The starting design is an 88-residue helical minibinder directed at a DUF1840 domain-containing protein from Betaproteobacteria.

Target sequence: MCGGFAARRTIPFFPEGDDVSIVVFRSRAAGEIVMMGDTAQRLLALIGKPMTERGVIPVNQLADAIERLTGAVEEEKWLADTRQEEAGAGDGDRAAEPPVGLAQRAFPLVAMLRAAQRSGADVTWGV

Starting binder sequence: MSERAKKFIAEAKEFLKENGLTYDEYLELAEEKREEEGESFGGISGFISILELKYDPPDDMSEEDEQKLFDAYERGKKEFEEYLKKRQ

The predicted pose of the binder on its target:
């Protein structure tokens, strides 16, 4: 039996987007962010934006985007705390270095979105 | 994964070790820098992206895209080193 759980590995509705290795986010309110394409795809999906060659998060959508990203980060932290509690009194000790988590991957974009919100500026990618 | 990418991953890990920082501690200091200076610099994303190459290397990355990533990493590293000097 194949591992047919609904782990969303890739969305079949992304046409040729899989070949994008790097996405650059820009705003007048902050310095540019260079991000891996897979990470950008995940973050854009969380805020309800399609993974396109270029796009925009206009000012009126910034608050919703921030809320979605920070909510997803909090959910992952809650799930991680649950796993740590199940592992007992451990100090979070894993034998290997932990992978980069959602909080770390989202941090630069959330920071840019907040700066853009304060300044009334759009956030764009792909330009 | 290119030999250049492997070098930058090793360098990023050694940089954290030399400064006595875990990855989470690095991120906390980077957020403090952003709060103090009023604006986040994109170099933090370059550092995160280098560490992501270790765990999720893409099948293929053009030399142009690699160069953009490495330039962002180098900028972020220099900016953070300058910040650490100011804190001392």
């Amino acid at each position: 039996m194949c591992g047919g759980f609904a782990a969303r590995r890739t969305i079949p509705f992304f046409p040729e987007g899989d070949d994008v290795s790097i996405v650059v986010f820009r705003s007048r309110a902050a310095g540019e962010i260079v991000m891996m394409g897979d990470t950008a795809q995940r973050l854009l999906a969380l805020i309800g934006k399609p993974m396109t060659e270029r796009g925009v998060i206009p000012v009126n959508q910034l608050a919703d985007a921030i809320e979605r990203l920070t909510g997803a980060v909090e959910e992952e932290k809650w799930l991680a705390d649950t796993r740590q509690e199940e592992a007992g009194a451990g100090d979070g000790d894993r034998a290997a270095e932990p992978p980069v988590g959602l909080a770390q991957r989202a941090f630069p974009l959330v920071a840019m979105l907040r700066a853009a919100q304060r300044s009334g500026a759009d956030v764009t990618w792909g330009v | 994964m290119s030999e250049r990418a492997k070098k930058f991953i090793a360098e990023a890990k050694e940089f954290l070790k030399e400064n006595g920082l875990t990855y989470d501690e690095y991120l906390e200091l980077a957020e403090e820098k952003r709060e103090e200076e009023g604006e986040s610099f994109g170099g933090i994303s370059g550092f995160i992206s280098i560490l992501e190459l270790k765990y999720d290397p893409p099948d293929d990355m053009s030399e142009e895209d690699e160069q953009k990533l490495f330039d962002a990493y180098e900028r972020g590293k220099k900016e953070f080193e300058e910040y650490l000097k100011k804190r001392q």

All structures and effects on binding described here are computed predictions, plausible but unmeasured.

Binder helix 3 forms the center of the interface. Its S45 and S49 hydrogen-bond to the backbone of target strand residue V34, while its E52 engages target T39 and R105. Helix 2 lies against the target helix bearing Q104 and F107, and helix 4 and the preceding loop cover target S21, I22, V34 and M36. Edit positions refer to the binder, and each variant is compared with its parent, the best design so far.

## Variant 1

The edit is L to F at position 27, where the helix 2 leucine rests against target Q104. Predicted binding is stronger, and this variant becomes the parent. Binder F27 keeps that contact and, along with binder A30, reaches target F107, suggesting a benefit from aromatic packing.

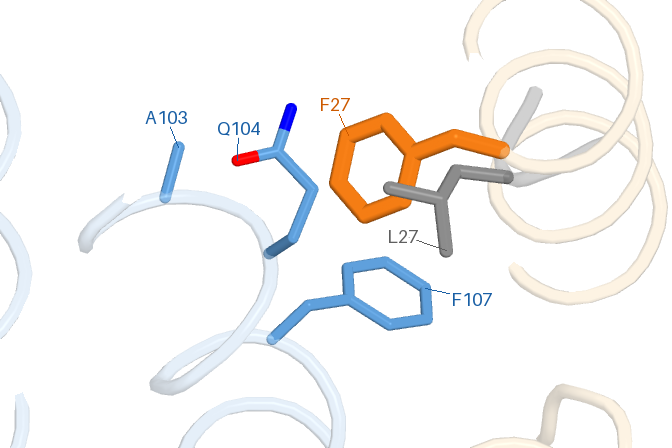
L to F at position 27, with the old side chain gray, the new one orange, and target A103, Q104 and F107 blue. Each close-up shows one of several predicted models, with close polar atoms joined by dashes; some don't hold up in repeat predictions, and the text doesn't count them.

## Variant 2

S to L at position 49 replaces a helix 3 serine touching target M36. The edit is predicted to destabilize the complex and is dropped. The binder cannot be placed reliably, perhaps because leucine crowds the target strand.

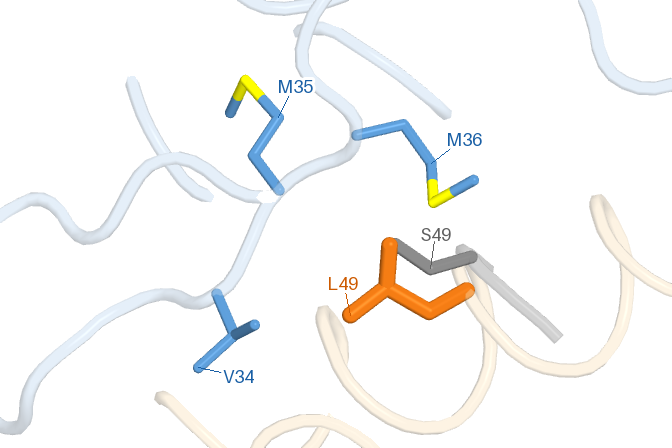
S to L at position 49, beside target V34, M35 and M36.

## Variant 3

This variant combines E to V at position 31, S to V at position 45 and R to K at position 75. Binder E31 touches target F107, S45 meets target I33, P108 and the V34 backbone, and R75 grazes target E32. Predicted binding is weaker, so the parent stays. Both valines preserve the packing at their positions, but V45 cannot make the side-chain hydrogen bond, and K75 has no stable partner. The missing bond is a plausible cause, though not isolated here.

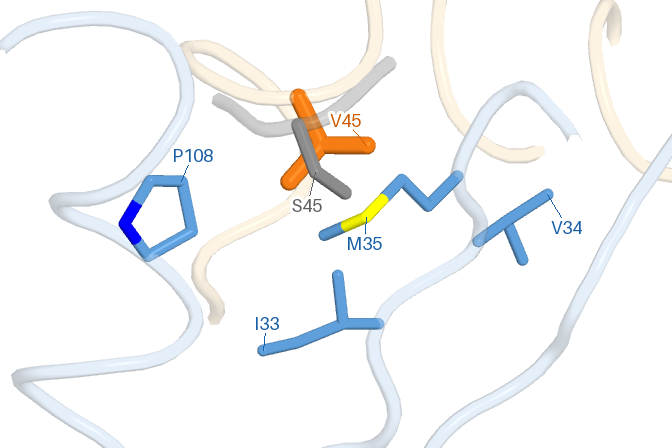
S to V at position 45, with target I33, V34 and P108.

## Variant 4

The edits are R to A at position 34, S to T at position 45 and E to D at position 52. Binder R34 touches target F107 and A111 near the like-charged R114, S45 bonds to the target strand, and E52 engages target M36, T39 and R105. Predicted binding is essentially unchanged, and the parent is retained. A34 still meets target F107, T45 keeps the backbone bond, and D52 keeps only the salt bridge to target R105. Threonine's hydroxyl appears to substitute for serine's, although a new salt bridge from binder R75 to target E32 could mask losses.

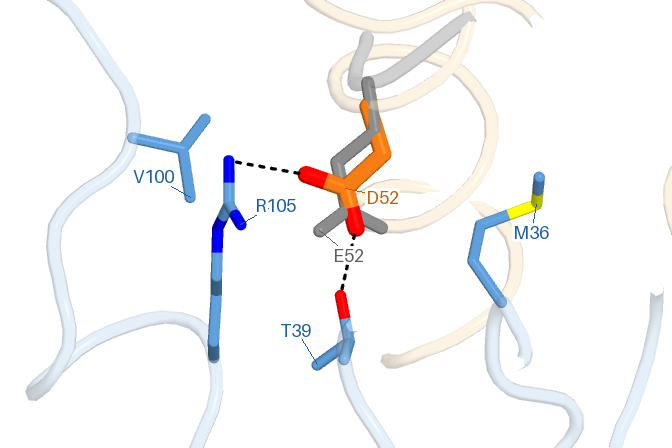
E to D at position 52, with target M36, T39 and R105.

## Variant 5

E to S at position 39 and S to F at position 40 alter a loop, alongside A to F at position 72 in helix 4. Binder E39 has no stable partner, S40 touches target F107, and A72 touches target V34. Together the edits are predicted to stabilize the complex, and all are carried forward. S39 remains free, F40 lies on target P108 and A111, and F72 spreads across target E32, I33 and V34. Either ring may help by burying more surface.

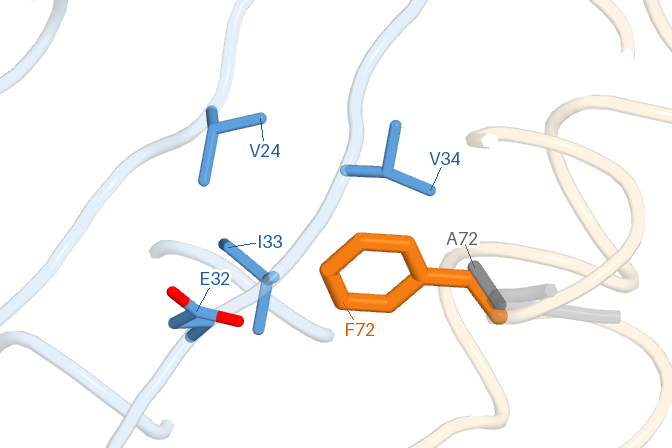
A to F at position 72, with target V24, E32, I33 and V34.

## Variant 6

Helix 3 receives G to Y at position 42, S to E at position 45 and K to R at position 54. Binder G42 skims target E32 and I33, S45 bonds to the target V34 backbone, and K54 has no lasting contact in this parent. Predicted binding is much weaker, and the edits are discarded. Y42 meets target G31 and R54 pairs with target E97, while E45 lies against target I33, M35 and P108 without the backbone bond. A buried charge, or added bulk beside the strand, may outweigh the new salt bridge.

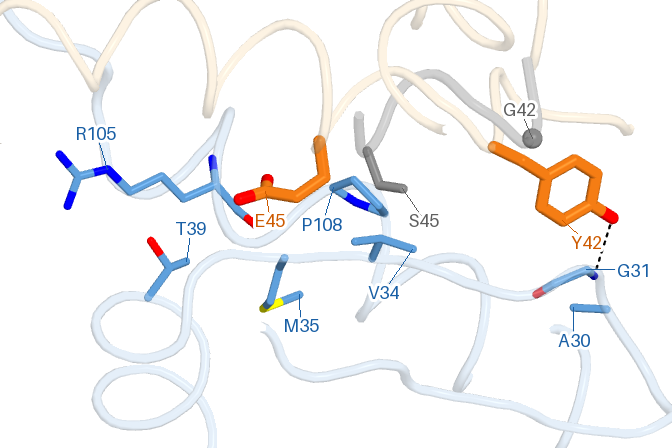
S to E at position 45 and G to Y at position 42, with target G31, V34, M35 and P108.

## Variant 7

K to L at position 13 changes a helix 1 residue with no persistent target contact in the parent. Predicted binding stays about level, and the edit is not kept. Leucine also finds no partner, consistent with a peripheral position.

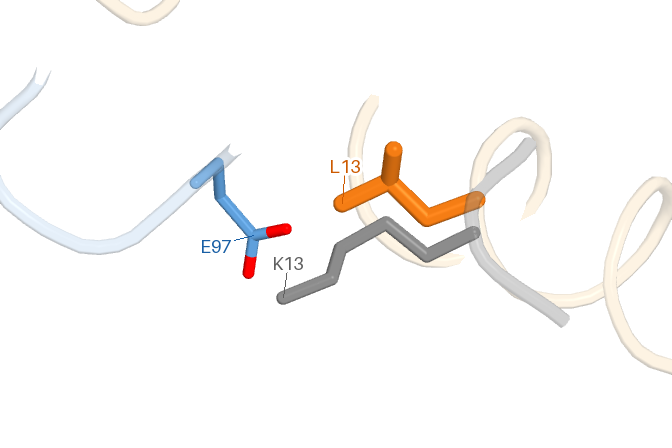
K to L at position 13, with target E97.

## Variant 8

Here E to S at position 52 accompanies Y to W at position 55 and F to A at position 72. Binder E52 engages target M36, T39, V100 and R105, Y55 touches target P99, and F72 covers target E32 to V34. The combination is predicted to destabilize the complex greatly and is set aside. W55 extends along target E97 to P99, but S52 retains only target V100 and A72 only target V34. Losing both polar anchoring and strand coverage probably outweighs any gain at the target loop.

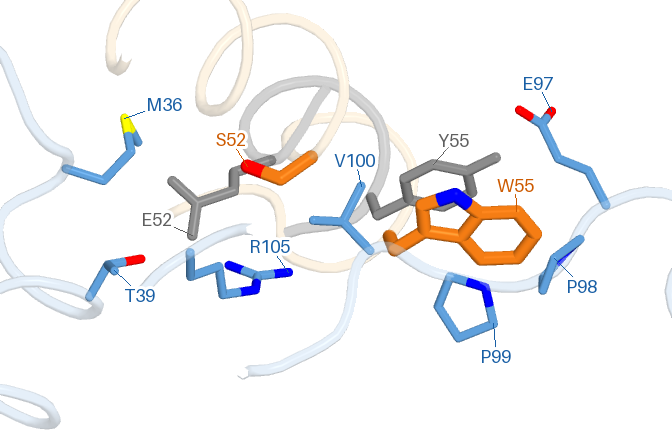
E to S at position 52 and Y to W at position 55, with target T39, E97, P98, P99 and R105.

## Variant 9

The edits are F to N at position 27, F to V at position 40 and L to W at position 69. Binder F27 touches target Q104 and F107, F40 touches target P108 and A111, and L69 touches target V34. Predicted binding is far weaker, leaving the parent in place. No dependable arrangement emerges, so contacts cannot distinguish the loss of the rings from crowding by tryptophan.

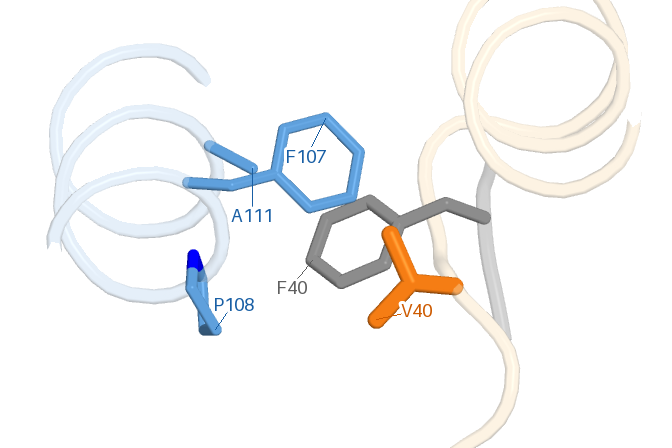
F to V at position 40, with the variant overlaid on the parent's pose beside target F107, P108 and A111.

## Variant 10

F to V at position 72 removes the ring spanning target E32, I33 and V34. This is predicted to destabilize the complex and is not adopted. V72 reaches only target V34, suggesting that this site needs reach as well as hydrophobicity.

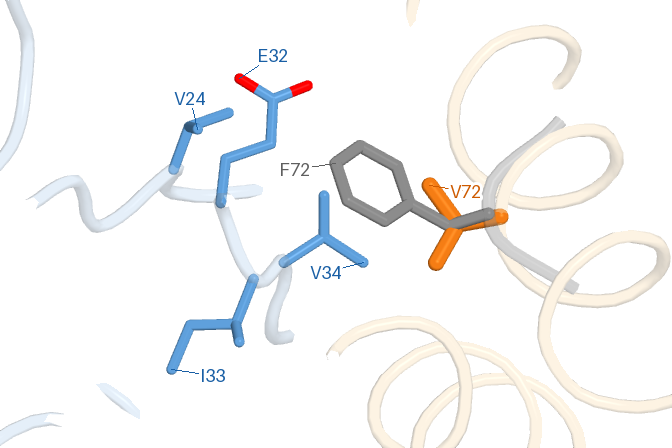
F to V at position 72, with target V24, E32, I33 and V34.

## Variant 11

I to Y at position 48 alters a helix 3 residue seated on target Q104 and P108. Predicted binding weakens, so isoleucine stays. Tyrosine touches the same residues, and the contacts do not explain the difference.

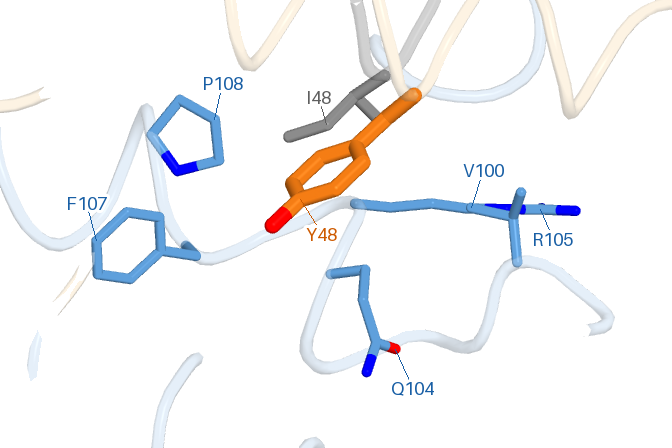
I to Y at position 48, with target Q104, F107 and P108.

## Variant 12

S to V at position 45 is now made alone, replacing the serine that nestles among target I33, V34 and P108 and bonds to the strand backbone. Predicted binding is much weaker, and serine is retained. The variant's placement is uncertain, but valine lacks a hydroxyl. Together with the apparent tolerance of threonine in variant 4, this points to the hydrogen bond as important.

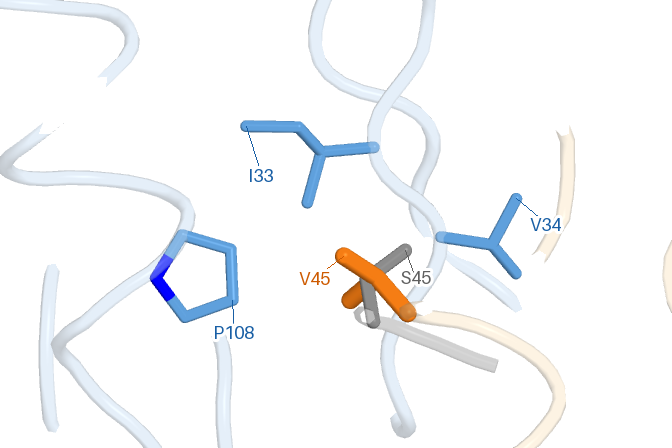
S to V at position 45, beside target I33, V34 and P108.

## Variant 13

E to L at position 31 replaces a glutamate lying against target F107. The predicted stability of the complex is about the same, and the parent stands. Leucine makes the same contact, so the charge seems to matter little.

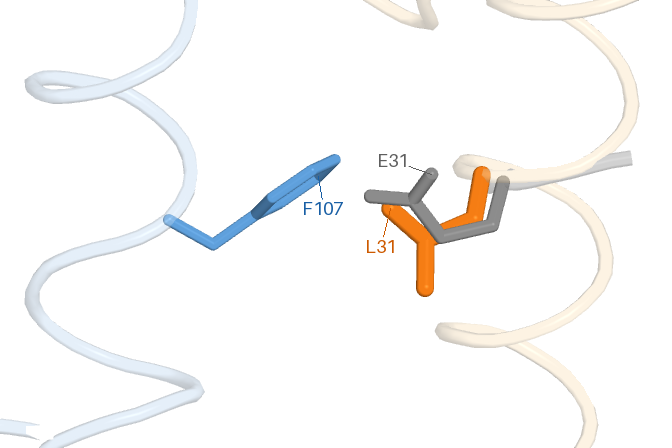
E to L at position 31, with target F107.

## Variant 14

F to N at position 72 puts a small amide in place of the ring over target E32 to V34. The edit is predicted to destabilize the complex severely and is dropped. N72 touches only target V34, and binder S45 loses its packing against target I33 and V34. A short polar side chain probably suits this largely nonpolar patch even less than valine does.

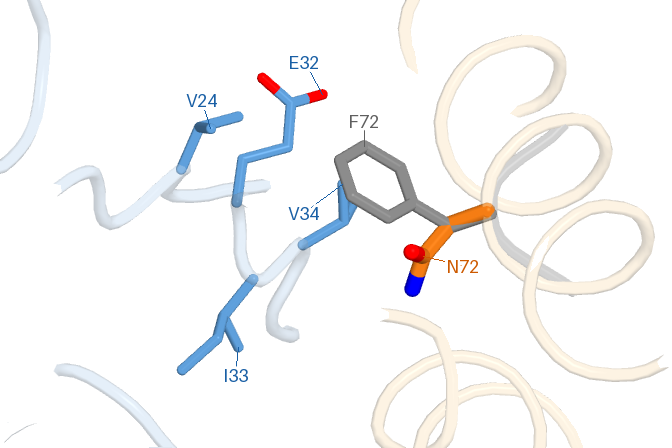
F to N at position 72, with target V24, E32, I33 and V34.

## Variant 15

E to Y at position 52 replaces the glutamate that touches target M36 and V100 and bonds to target T39 and R105. Weaker binding is predicted, and the parent is kept. Tyrosine lies against target M36 and R105 with neither the hydrogen bond nor the salt bridge, suggesting that packing cannot replace the carboxylate.

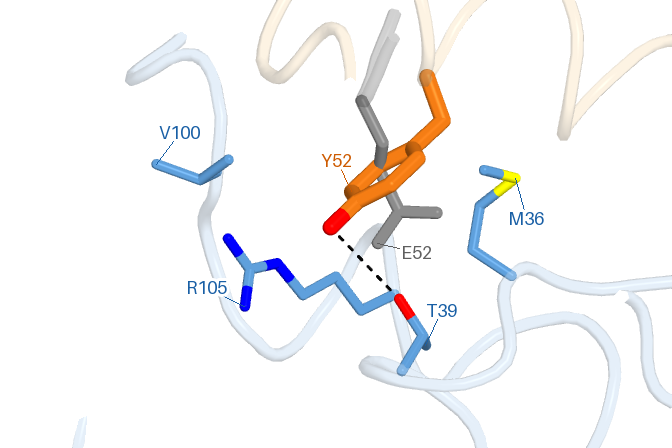
E to Y at position 52, with target M36, T39, V100 and R105.

## Variant 16

M to T at position 61 shortens a loop residue resting on target S21 and M36. Predicted binding is weaker, so methionine remains. Threonine makes no lasting contact, probably because it cannot span the gap.

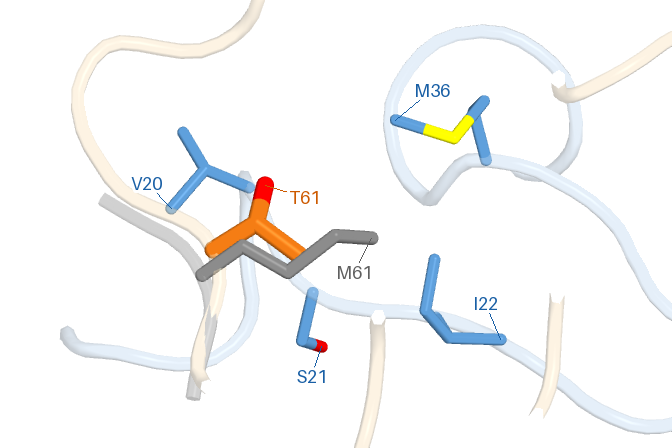
M to T at position 61, with target S21, I22 and M36.

## Variant 17

F to L at position 27, F to S at position 40 and F to A at position 72 restore starting residues. The outgoing rings cover target Q104 and F107, P108 and A111, and E32 to V34, respectively. Much weaker binding is predicted, and the rings stay. L27 keeps only target Q104, S40 brushes target G31, and A72 keeps only target V34. Reduced nonpolar packing is the likely collective cause.

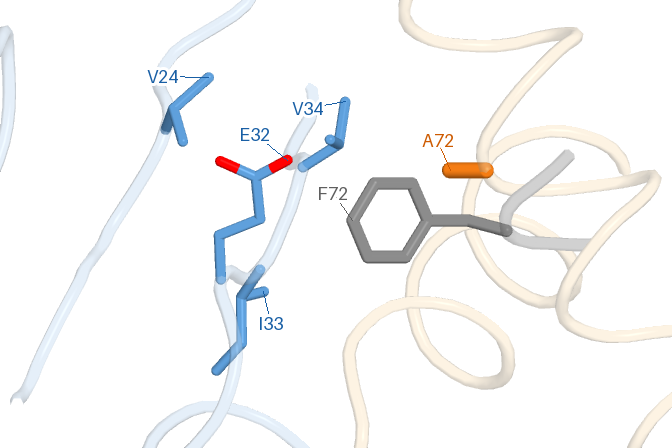
F to A at position 72, with target V24, E32, I33 and V34.

## Variant 18

R to V at position 34 replaces a helix 2 arginine that has no stable target contact in this parent. The edit is predicted to stabilize the complex greatly, giving a new parent. The valine lies on target F107, which binder F27 and A30 no longer touch. Binder F41 gains target M112, I44 gains target P108, and G42 forms a backbone-to-backbone hydrogen bond with target E32. Removing a long, charged side chain may let the binder settle more closely. Alanine brought no net gain in variant 4, but it came with other edits and a different parent.

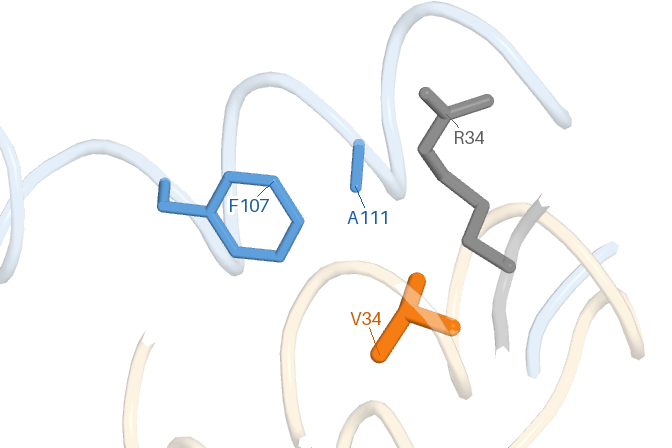
R to V at position 34, with the old binder overlaid on the new pose beside target F107 and A111.

## Variant 19

S to L at position 49 is made in the new parent, where the serine still touches target M36. Predicted binding is far weaker, and the edit is discarded. Leucine contacts target V34, M35 and M36, but binder E52 loses target M36, I44 loses target P108, and D56 loses its salt bridge to target R105. As in variant 2, the added bulk may displace neighboring interactions.

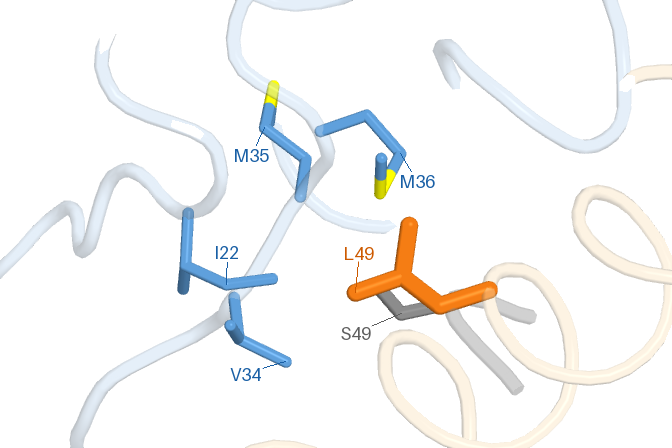
S to L at position 49, with target I22, V34, M35 and M36.

## The resulting design

Variant 18 is the best design overall, with much stronger predicted binding than the start. It carries L to F at position 27, R to V at position 34, E to S at position 39, S to F at position 40 and A to F at position 72.

Final binder sequence: MSERAKKFIAEAKEFLKENGLTYDEYFELAEEKVEEEGSFFGGISGFISILELKYDPPDDMSEEDEQKLFDFYERGKKEFEEYLKKRQ

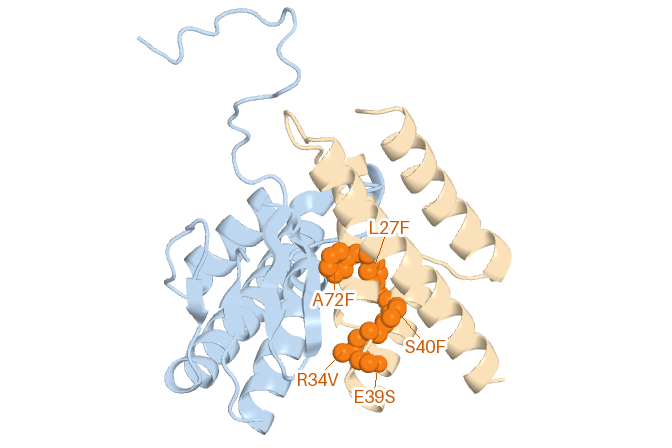
The final complex, with the target pale blue, the binder pale orange and side chains that differ from the start as orange spheres.

The predictions favor a closely fitted central helix, with a small hydroxyl side chain at binder position 45 bonding to the target V34 backbone, a small residue at 49, and isoleucine over tyrosine at 48. Position 52 favors a carboxylate facing target R105, with glutamate also reaching target T39.

Around this center, they favor nonpolar coverage: phenylalanine at binder position 72 across the target strands, methionine at 61 against target S21 and M36, phenylalanine at 27 on target Q104, and valine at 34 on target F107. Binder F41 covers target A30, A111 and M112 in the final model, whereas the separate value of binder S39 and F40 remains unresolved. Positions 13 and 31 tolerate leucine. The predictions disfavor adding bulk at 49, removing the hydroxyl at 45 or the carboxylate at 52, and shortening the side chains at 61 or 72.